# Tuning an antibody Fv against a stress-response barrel protein

The target is the stress-response A/B barrel domain-containing protein from Sulfoacidibacillus.

Target sequence: MVEHVVLIKWKADVSEAEKQHLLESLKALRDQIEGIQELRVGHNFSARSLGYDAGLVVTFADVESLSSYGPHPLHQKVAVRLNQAADLLALDFHPL

Starting Fv, numbered sequentially along each chain: VH: EVQLVQSGPEVKKPGASIKVSCRASGYTFEYYGLTWVRQAPGQGLEWMGWIFGGSGTTNSAQKFQGRVTMTTDTSTSTAYMEVRSLRSDDTAVYYCARRSLATRNRPAHDYWGQGTLVTVSS VL: DIVMTQSPLSLPVTLGQPASISCRSSRGLSYSNGNASLNWFQQRPGQSPRRLIHNLSNRLSGVPDRFSGSGSRTDFTLKISRVEAEDVGVYYCMQSDEFPLTFGQGTKVEIK

Every structure here, and every gain, loss or tie, is computed rather than measured.

## Around the target's Ala61 to His72

The first variant combines VH T35N and VL S37K. VH Thr35 hydrogen-bonds to target Glu64, while VL Ser37 bonds to the backbone of target Met1 and Ala61 and rests against Asp62. The variant ranks about level with the start, which remains the working design. Asn35 preserves the Glu64 bond, and Lys37 still reaches Met1 and Ala61, so both seem to be adequate substitutes.

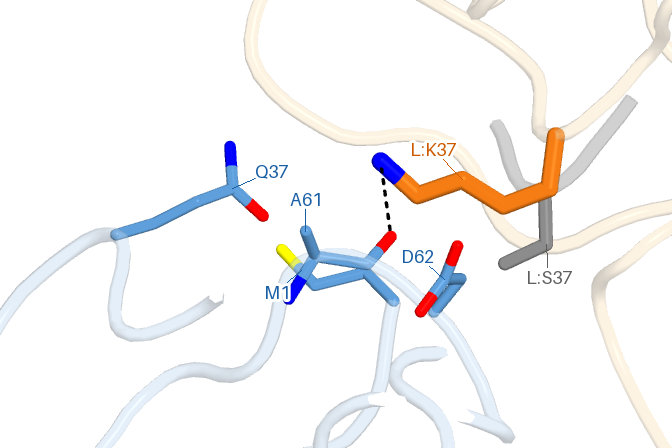
VL S37K near target Met1, Ala61 and Asp62, with the old side chain gray, the new one orange and target residues blue. In every panel, a dashed line is a polar contact in that particular model; the text follows the consensus of the predictions, so the two can differ.

Next come VH G33S, VH F52I and VL L101V. VH Phe52 lies against target Ser68, Pro71 and His72, whereas VH Gly33 only grazes Ser68 and VL Leu101 brushes Val63 and Glu64. This is a far poorer predicted binder. It cannot be placed reliably on the target, so contacts offer no explanation, though losing the broad Phe52 ring is a plausible cause.

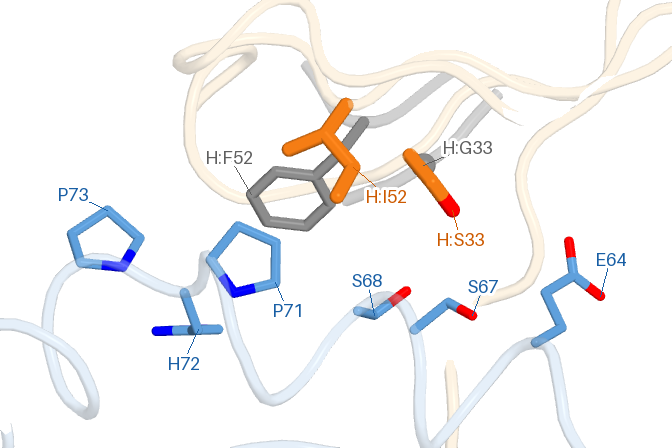
VH F52I and G33S laid onto the earlier design's pose, near target Ser68, Pro71 and His72.

## The VH loops near Glu34 and His72

VH Y31H, L101I and R106N arrive together. Tyr31 covers target His72, Pro73 and Leu74; Leu101 touches target Gly35 and Ser65 and bonds through its backbone to Glu34; Arg106 forms a salt bridge with that glutamate. Predicted binding is essentially unchanged, and the mutations are dropped. His31 gives up Leu74, Ile101 keeps the backbone bond, and Asn106 makes no lasting contact, suggesting that this salt bridge is dispensable.

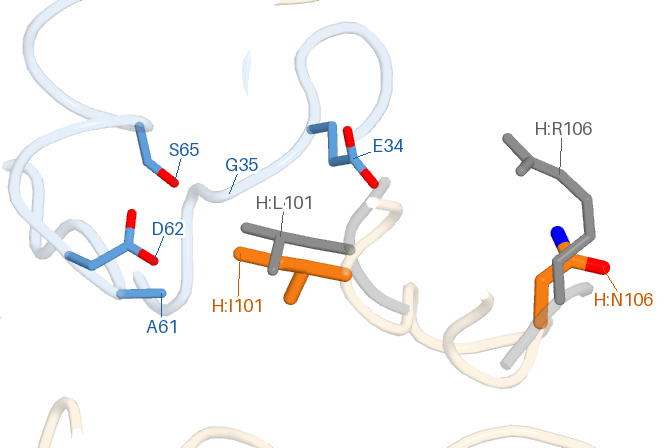
VH L101I and R106N near target Glu34, Gly35 and Ser65.

Another variant carries VH Y31D, Y32F and S100G. Tyr31 spans target His72 to Leu74, Tyr32 hydrogen-bonds to target Glu34, and Ser100 skims that residue. The combination ranks lower. Asp31 reaches only His72, and Phe32 touches Glu34 but lacks the hydroxyl to bond with it. Either loss could matter, as could adding negative charge near an acidic surface.

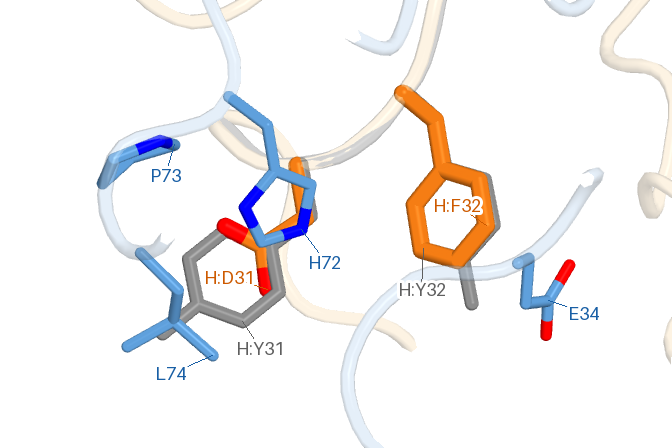
VH Y31D and Y32F with target Glu34, His72, Pro73 and Leu74.

## The VL loops at the target's termini

VL Y31L and S37A replace a tyrosine that brushes target Pro95 and Leu96 and the serine bonded to the backbone of target Met1 and Ala61. The ranking hardly moves, so the working design stays. Leu31 has no stable partner, and Ala37 keeps only its contact with target Asp62. The serine's hydrogen bonds apparently add little, perhaps because water serves those backbone groups equally well.

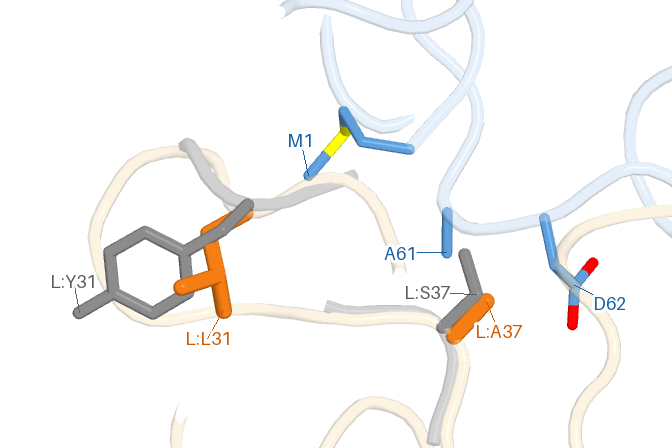
VL S37A and Y31L, shown with target Met1, Ala61 and Asp62.

VL S32V is then paired with VL D97N. Ser32 touches target Pro95, and Asp97 hydrogen-bonds to target His94 and the Met1 backbone. The pair is predicted to boost binding and enters the working design. Val32 contacts both Met1 and Pro95, Asn97 retains only its backbone bond to His94, and VL Ser30 switches its bond from the Met1 backbone to that of Pro95. Better nonpolar packing and removal of a negative charge are both plausible contributors.

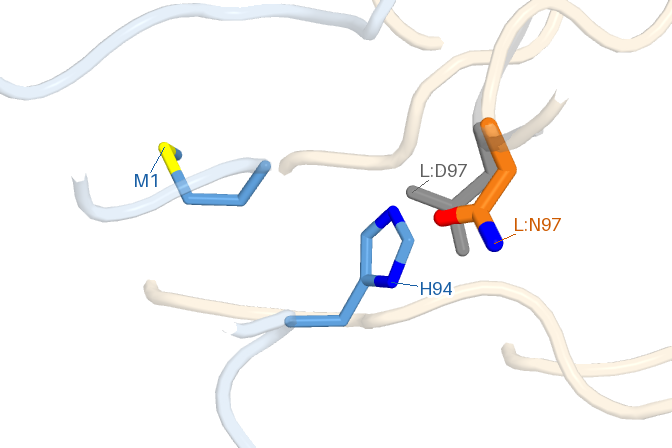
VL D97N beside target Met1 and His94.

## Glu34 and the helix starting at Val63

The next variant makes VH Y32R, VH R104F and VL N97G. Tyr32 bonds to target Glu34, Arg104 sits against the like-charged target Arg30, and Asn97 uses its backbone to bond with target His94. The result is a poorer predicted binder. Arg32 gains a salt bridge to Glu34 and Gly97 keeps the backbone bond, but Phe104 finds no steady partner and VL Ser96 loses its hydrogen bond to target Asp62. Glycine may loosen CDR-L3 enough to outweigh the improved charge pairing.

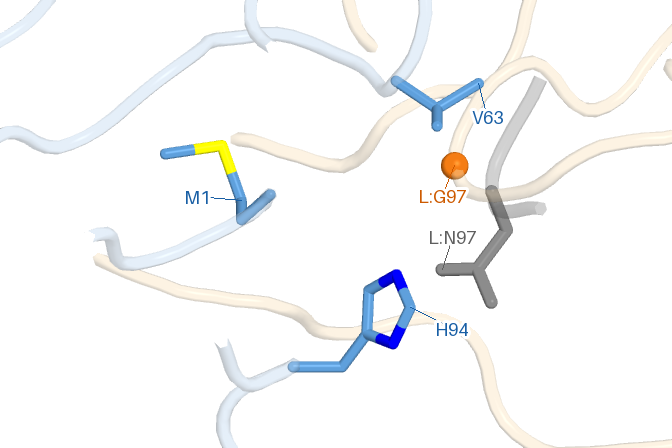
VL N97G near target Met1, Val63 and His94.

VH Y32H and VL F99W change the tyrosine bonded to target Glu34 and a phenylalanine resting on target Val63 and Ser67. This variant ranks higher, and both mutations are carried forward. His32 touches Glu34 without bonding, while Trp99 extends to target Glu64 and hydrogen-bonds to Ser67. VH Trp50 also takes over from VH Thr35 in bonding to Glu64. Tryptophan's larger ring and NH donor offer a likely explanation, although its effect is not isolated.

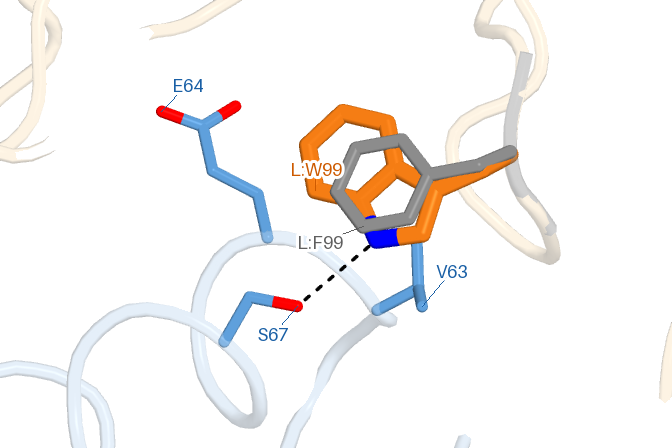
VL F99W against target Val63, Glu64 and Ser67.

In CDR-H3, VH R99F accompanies VH T103S. Arg99 forms salt bridges with target Asp62 and Glu64 and bonds to Ser65; Thr103 now has no persistent contact. The mutations are predicted to diminish binding sharply. Phe99 scarcely reaches Glu64, Ser103 stays unengaged, and neighbouring VH Ser100 and Leu101 lose their bonds to target Glu34. The probable cost is leaving the acidic patch without its positive partner.

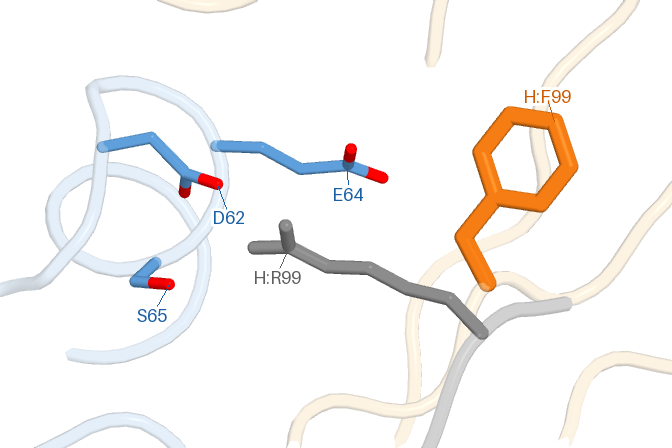
VH R99F facing target Asp62, Glu64 and Ser65.

## The flanks at Pro73, Ala61 and His94

VH Y31F and VL S37D alter the ring over target His72 to Leu74 and the serine beside target Met1, Ala61 and Asp62. Together they rank lower than the working design. Phe31 keeps the tyrosine's contacts, whereas Asp37 loses the Ala61 bond and lies against Asp62. Since variants with lysine or alanine there hold level, repulsion between the aspartates is a reasonable inference.

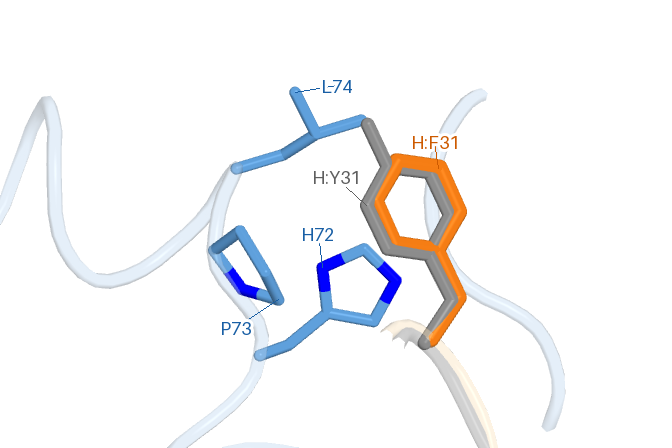
VH Y31F over target His72, Pro73 and Leu74.

VL S30M, N55W and E98F follow. Ser30 bonds to the target's Pro95 backbone, Asn55 grazes target Gln37 and Ala61, and Glu98 skims target Val63 and His94. Predicted binding is greatly diminished. Trp55 settles against Gln37 and Ala61, and Phe98 against His94, but Met30 disengages, VL Val32 leaves target Met1 and Pro95, and VL Ser96 loses its bond to target Asp62. The added bulk seems to displace more useful contacts than it creates.

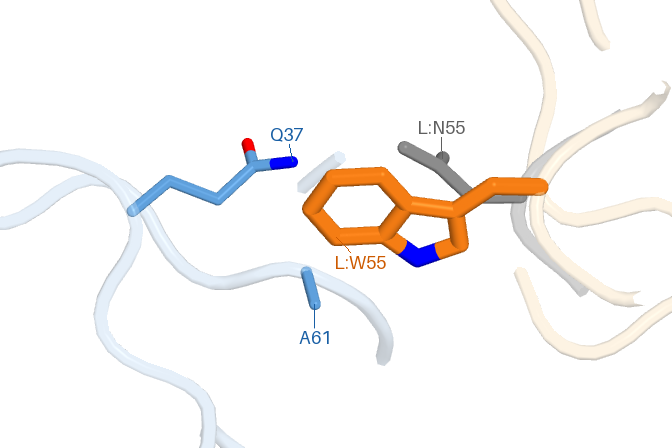
VL N55W beside target Gln37 and Ala61.

VH A102P and T103S are combined with VL S37A. Neither VH residue holds a steady contact, while Ser37 bonds to the backbone of target Met1 and Ala61. This is a better predicted binder and becomes the working design. Pro102 meets Ala61, Ser103 bonds to the target's Gly35 backbone, and Ala37 rests on target Asp62. Because S37A appeared earlier in a neutral variant, the CDR-H3 changes are the likelier cause, perhaps with proline steadying the loop.

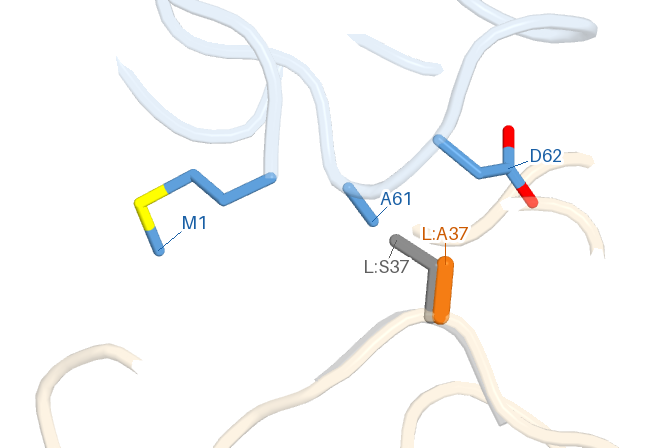
VL S37A near target Met1, Ala61 and Asp62.

## Charges facing Glu34

VH H32D, VH R98K and VL E98Y come next. His32 now hydrogen-bonds to target Glu34, Arg98 forms a salt bridge with it, and VL Glu98 lightly brushes target Val63. The variant ranks far lower. Tyr98 reaches target His94, but Asp32 puts negative charge beside Glu34, Lys98 does not keep the bridge, and the pose shifts, costing VH Leu101 much of its contact. Repulsion probably drives the disruption.

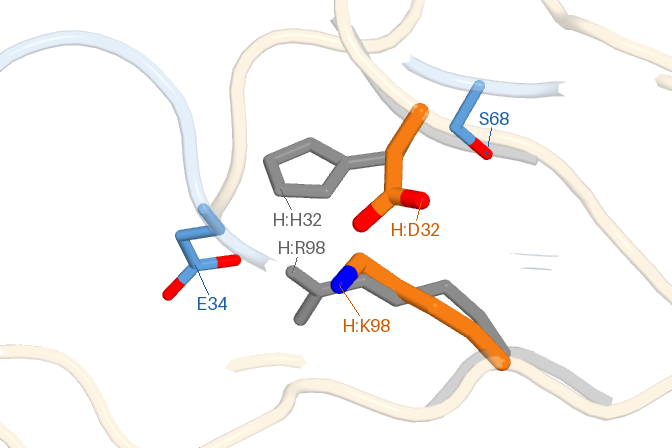
VH H32D and R98K near target Glu34 and Ser68.

The same positions then take VH H32K, VH R98L and VL E98Y, again replacing the partners of target Glu34 and the glutamate near target Val63. Predicted binding holds steady, and the working design is retained. Lys32 forms a salt bridge to Glu34, Leu98 makes no lasting contact, and Tyr98 again meets target His94. Both variants carry Tyr98 and lose the Arg98 bridge, so the charge at VH position 32 most likely separates them.

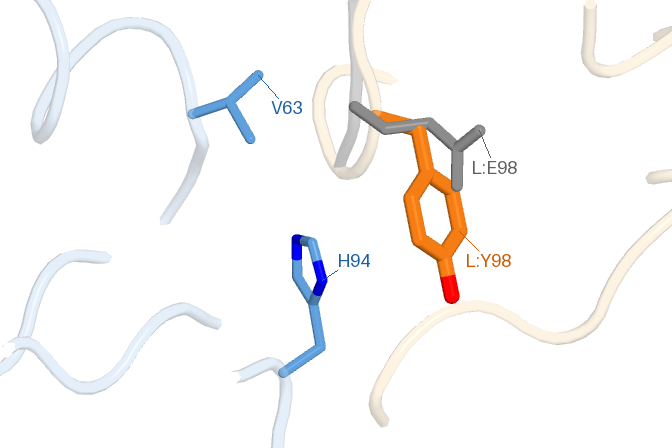
VL E98Y with target Val63 and His94.

## Aromatic rings over Glu64 and Ser67

VH N59Q joins VL W99Y and L101Y. Trp99 covers target Val63, Glu64 and Ser67, which VH Asn59 and VL Leu101 only skirt. The set is predicted to diminish binding. Gln59 stays peripheral, and Tyr99 keeps the Ser67 hydrogen bond but lies against only Val63. Tyr101 bonds to the Glu64 backbone, yet VL Ala37 and Ser96 lose interactions with target Asp62. Reduced ring coverage or crowding by Tyr101 could be responsible.

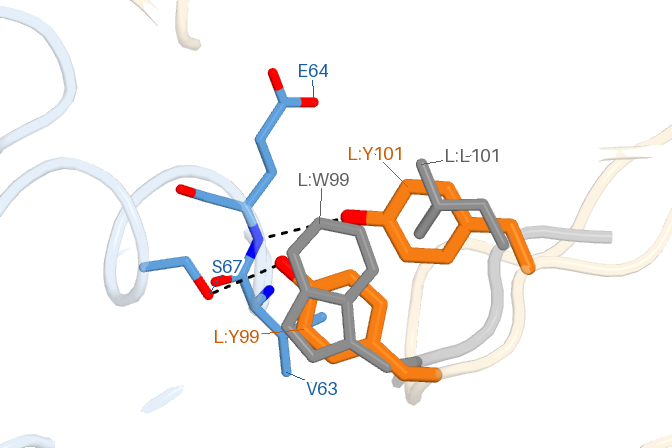
VL W99Y and L101Y against target Val63, Glu64 and Ser67.

Another variant pairs VH W50Y with VL V32F. Trp50 bonds to target Glu64 and lies across it, Ser67 and Ser68; Val32 touches target Met1 and Pro95. It is a poorer predicted binder. Phe32 keeps the valine's partners, while Tyr50 trades the Glu64 bond for one to Ser68 and covers less of the helix. This again suggests that the helix suits tryptophan's broad face.

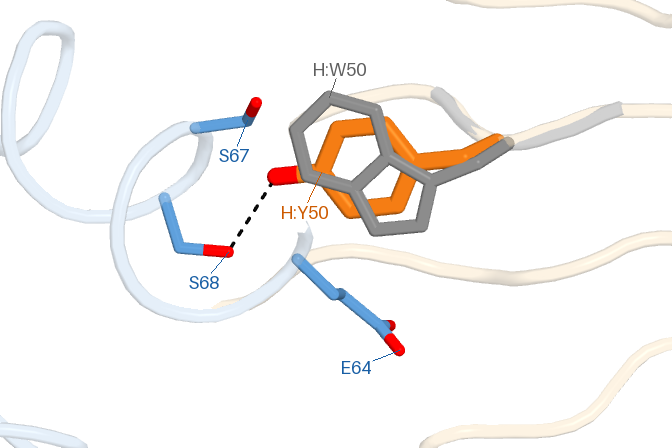
VH W50Y over target Glu64, Ser67 and Ser68.

## CDR-H3 between Gly35 and Ala61

VH L101N and R106Y replace a leucine nestled among target Glu34, Gly35, Glu64 and Ser65 and an arginine that just reaches target Asp31. The variant ties with the working design and is not adopted. Asn101 keeps the backbone bond to Glu34 and adds a bond to target Ser68, while Tyr106 has no stable partner. With isoleucine also tolerated, VH position 101 may depend more on its backbone than on its side chain.

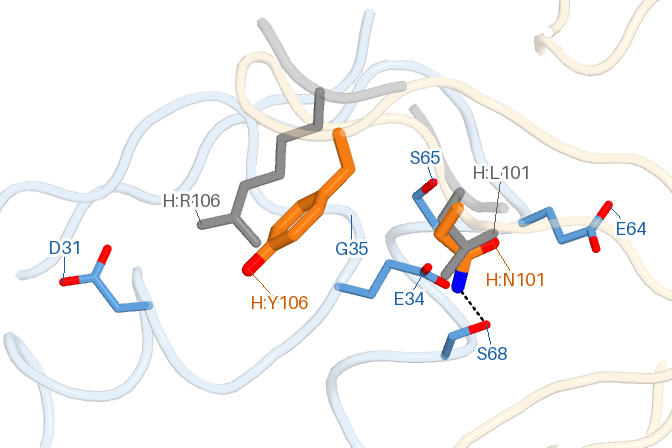
VH L101N and R106Y near target Asp31, Glu34, Ser65 and Ser68.

VH P102A and VL V32S restore starting residues, alongside VL S30P. Pro102 touches target Ala61, Val32 spans target Met1 and Pro95, and Ser30 contacts target His94 and bonds to the Pro95 backbone. This combination ranks lower. Ala102 loses Ala61, Ser32 loses Pro95, and Pro30 stays by His94 but cannot donate a hydrogen bond. Any of these losses may contribute.

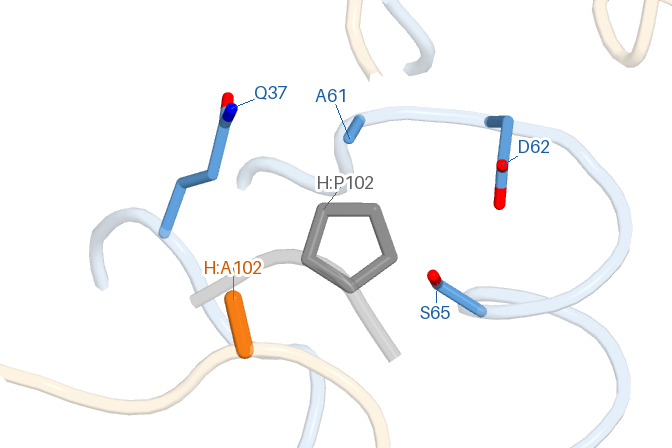
VH P102A near target Gln37, Ala61, Asp62 and Ser65.

## The whole interface

The best design carries VH Y32H, A102P and T103S with VL S32V, S37A, D97N and F99W. It ranks far higher than the start, and its interface is predicted with confidence.

Final Fv: VH: EVQLVQSGPEVKKPGASIKVSCRASGYTFEYHGLTWVRQAPGQGLEWMGWIFGGSGTTNSAQKFQGRVTMTTDTSTSTAYMEVRSLRSDDTAVYYCARRSLPSRNRPAHDYWGQGTLVTVSS VL: DIVMTQSPLSLPVTLGQPASISCRSSRGLSYVNGNAALNWFQQRPGQSPRRLIHNLSNRLSGVPDRFSGSGSRTDFTLKISRVEAEDVGVYYCMQSNEWPLTFGQGTKVEIK

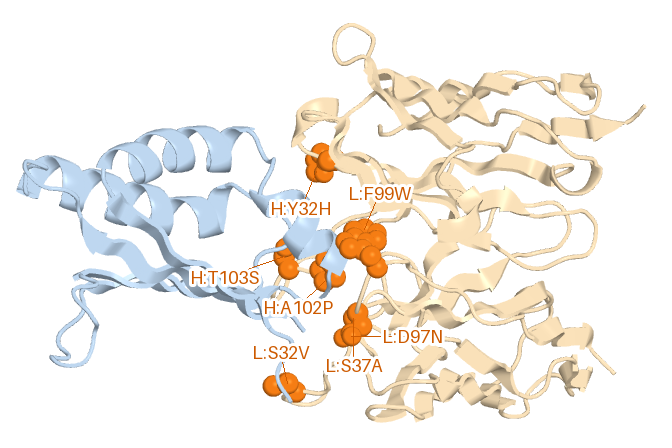
The final complex, with the target pale blue, the binder pale orange and side chains that differ from the start as orange spheres.

The predictions favor a binder that complements the target's acidic residues: arginine at VH 99 for Asp62 and Glu64, and a hydrogen-bond donor or positive charge from VH 32 or 98 for Glu34. They also favor broad aromatic rings, with tryptophans at VH 50 and VL 99 over the target's Val63 to Ser68, and VH Phe52 and Tyr31 along its Pro71 to Leu74.

Elsewhere, compact residues fare well in the models: VL Ser30 and Val32 at the target's termini, VL Ala37 and Ser96 by its Asp62, and VH Pro102 and Ser103 by its Ala61 and Gly35. VH 101 and 106 appear more permissive.

Because the mutations come in groups, these preferences remain inferences. The predictions argue against aspartate near target Glu34 or Asp62, against shrinking the central rings, and against added bulk that dislodges the VL loops' existing contacts.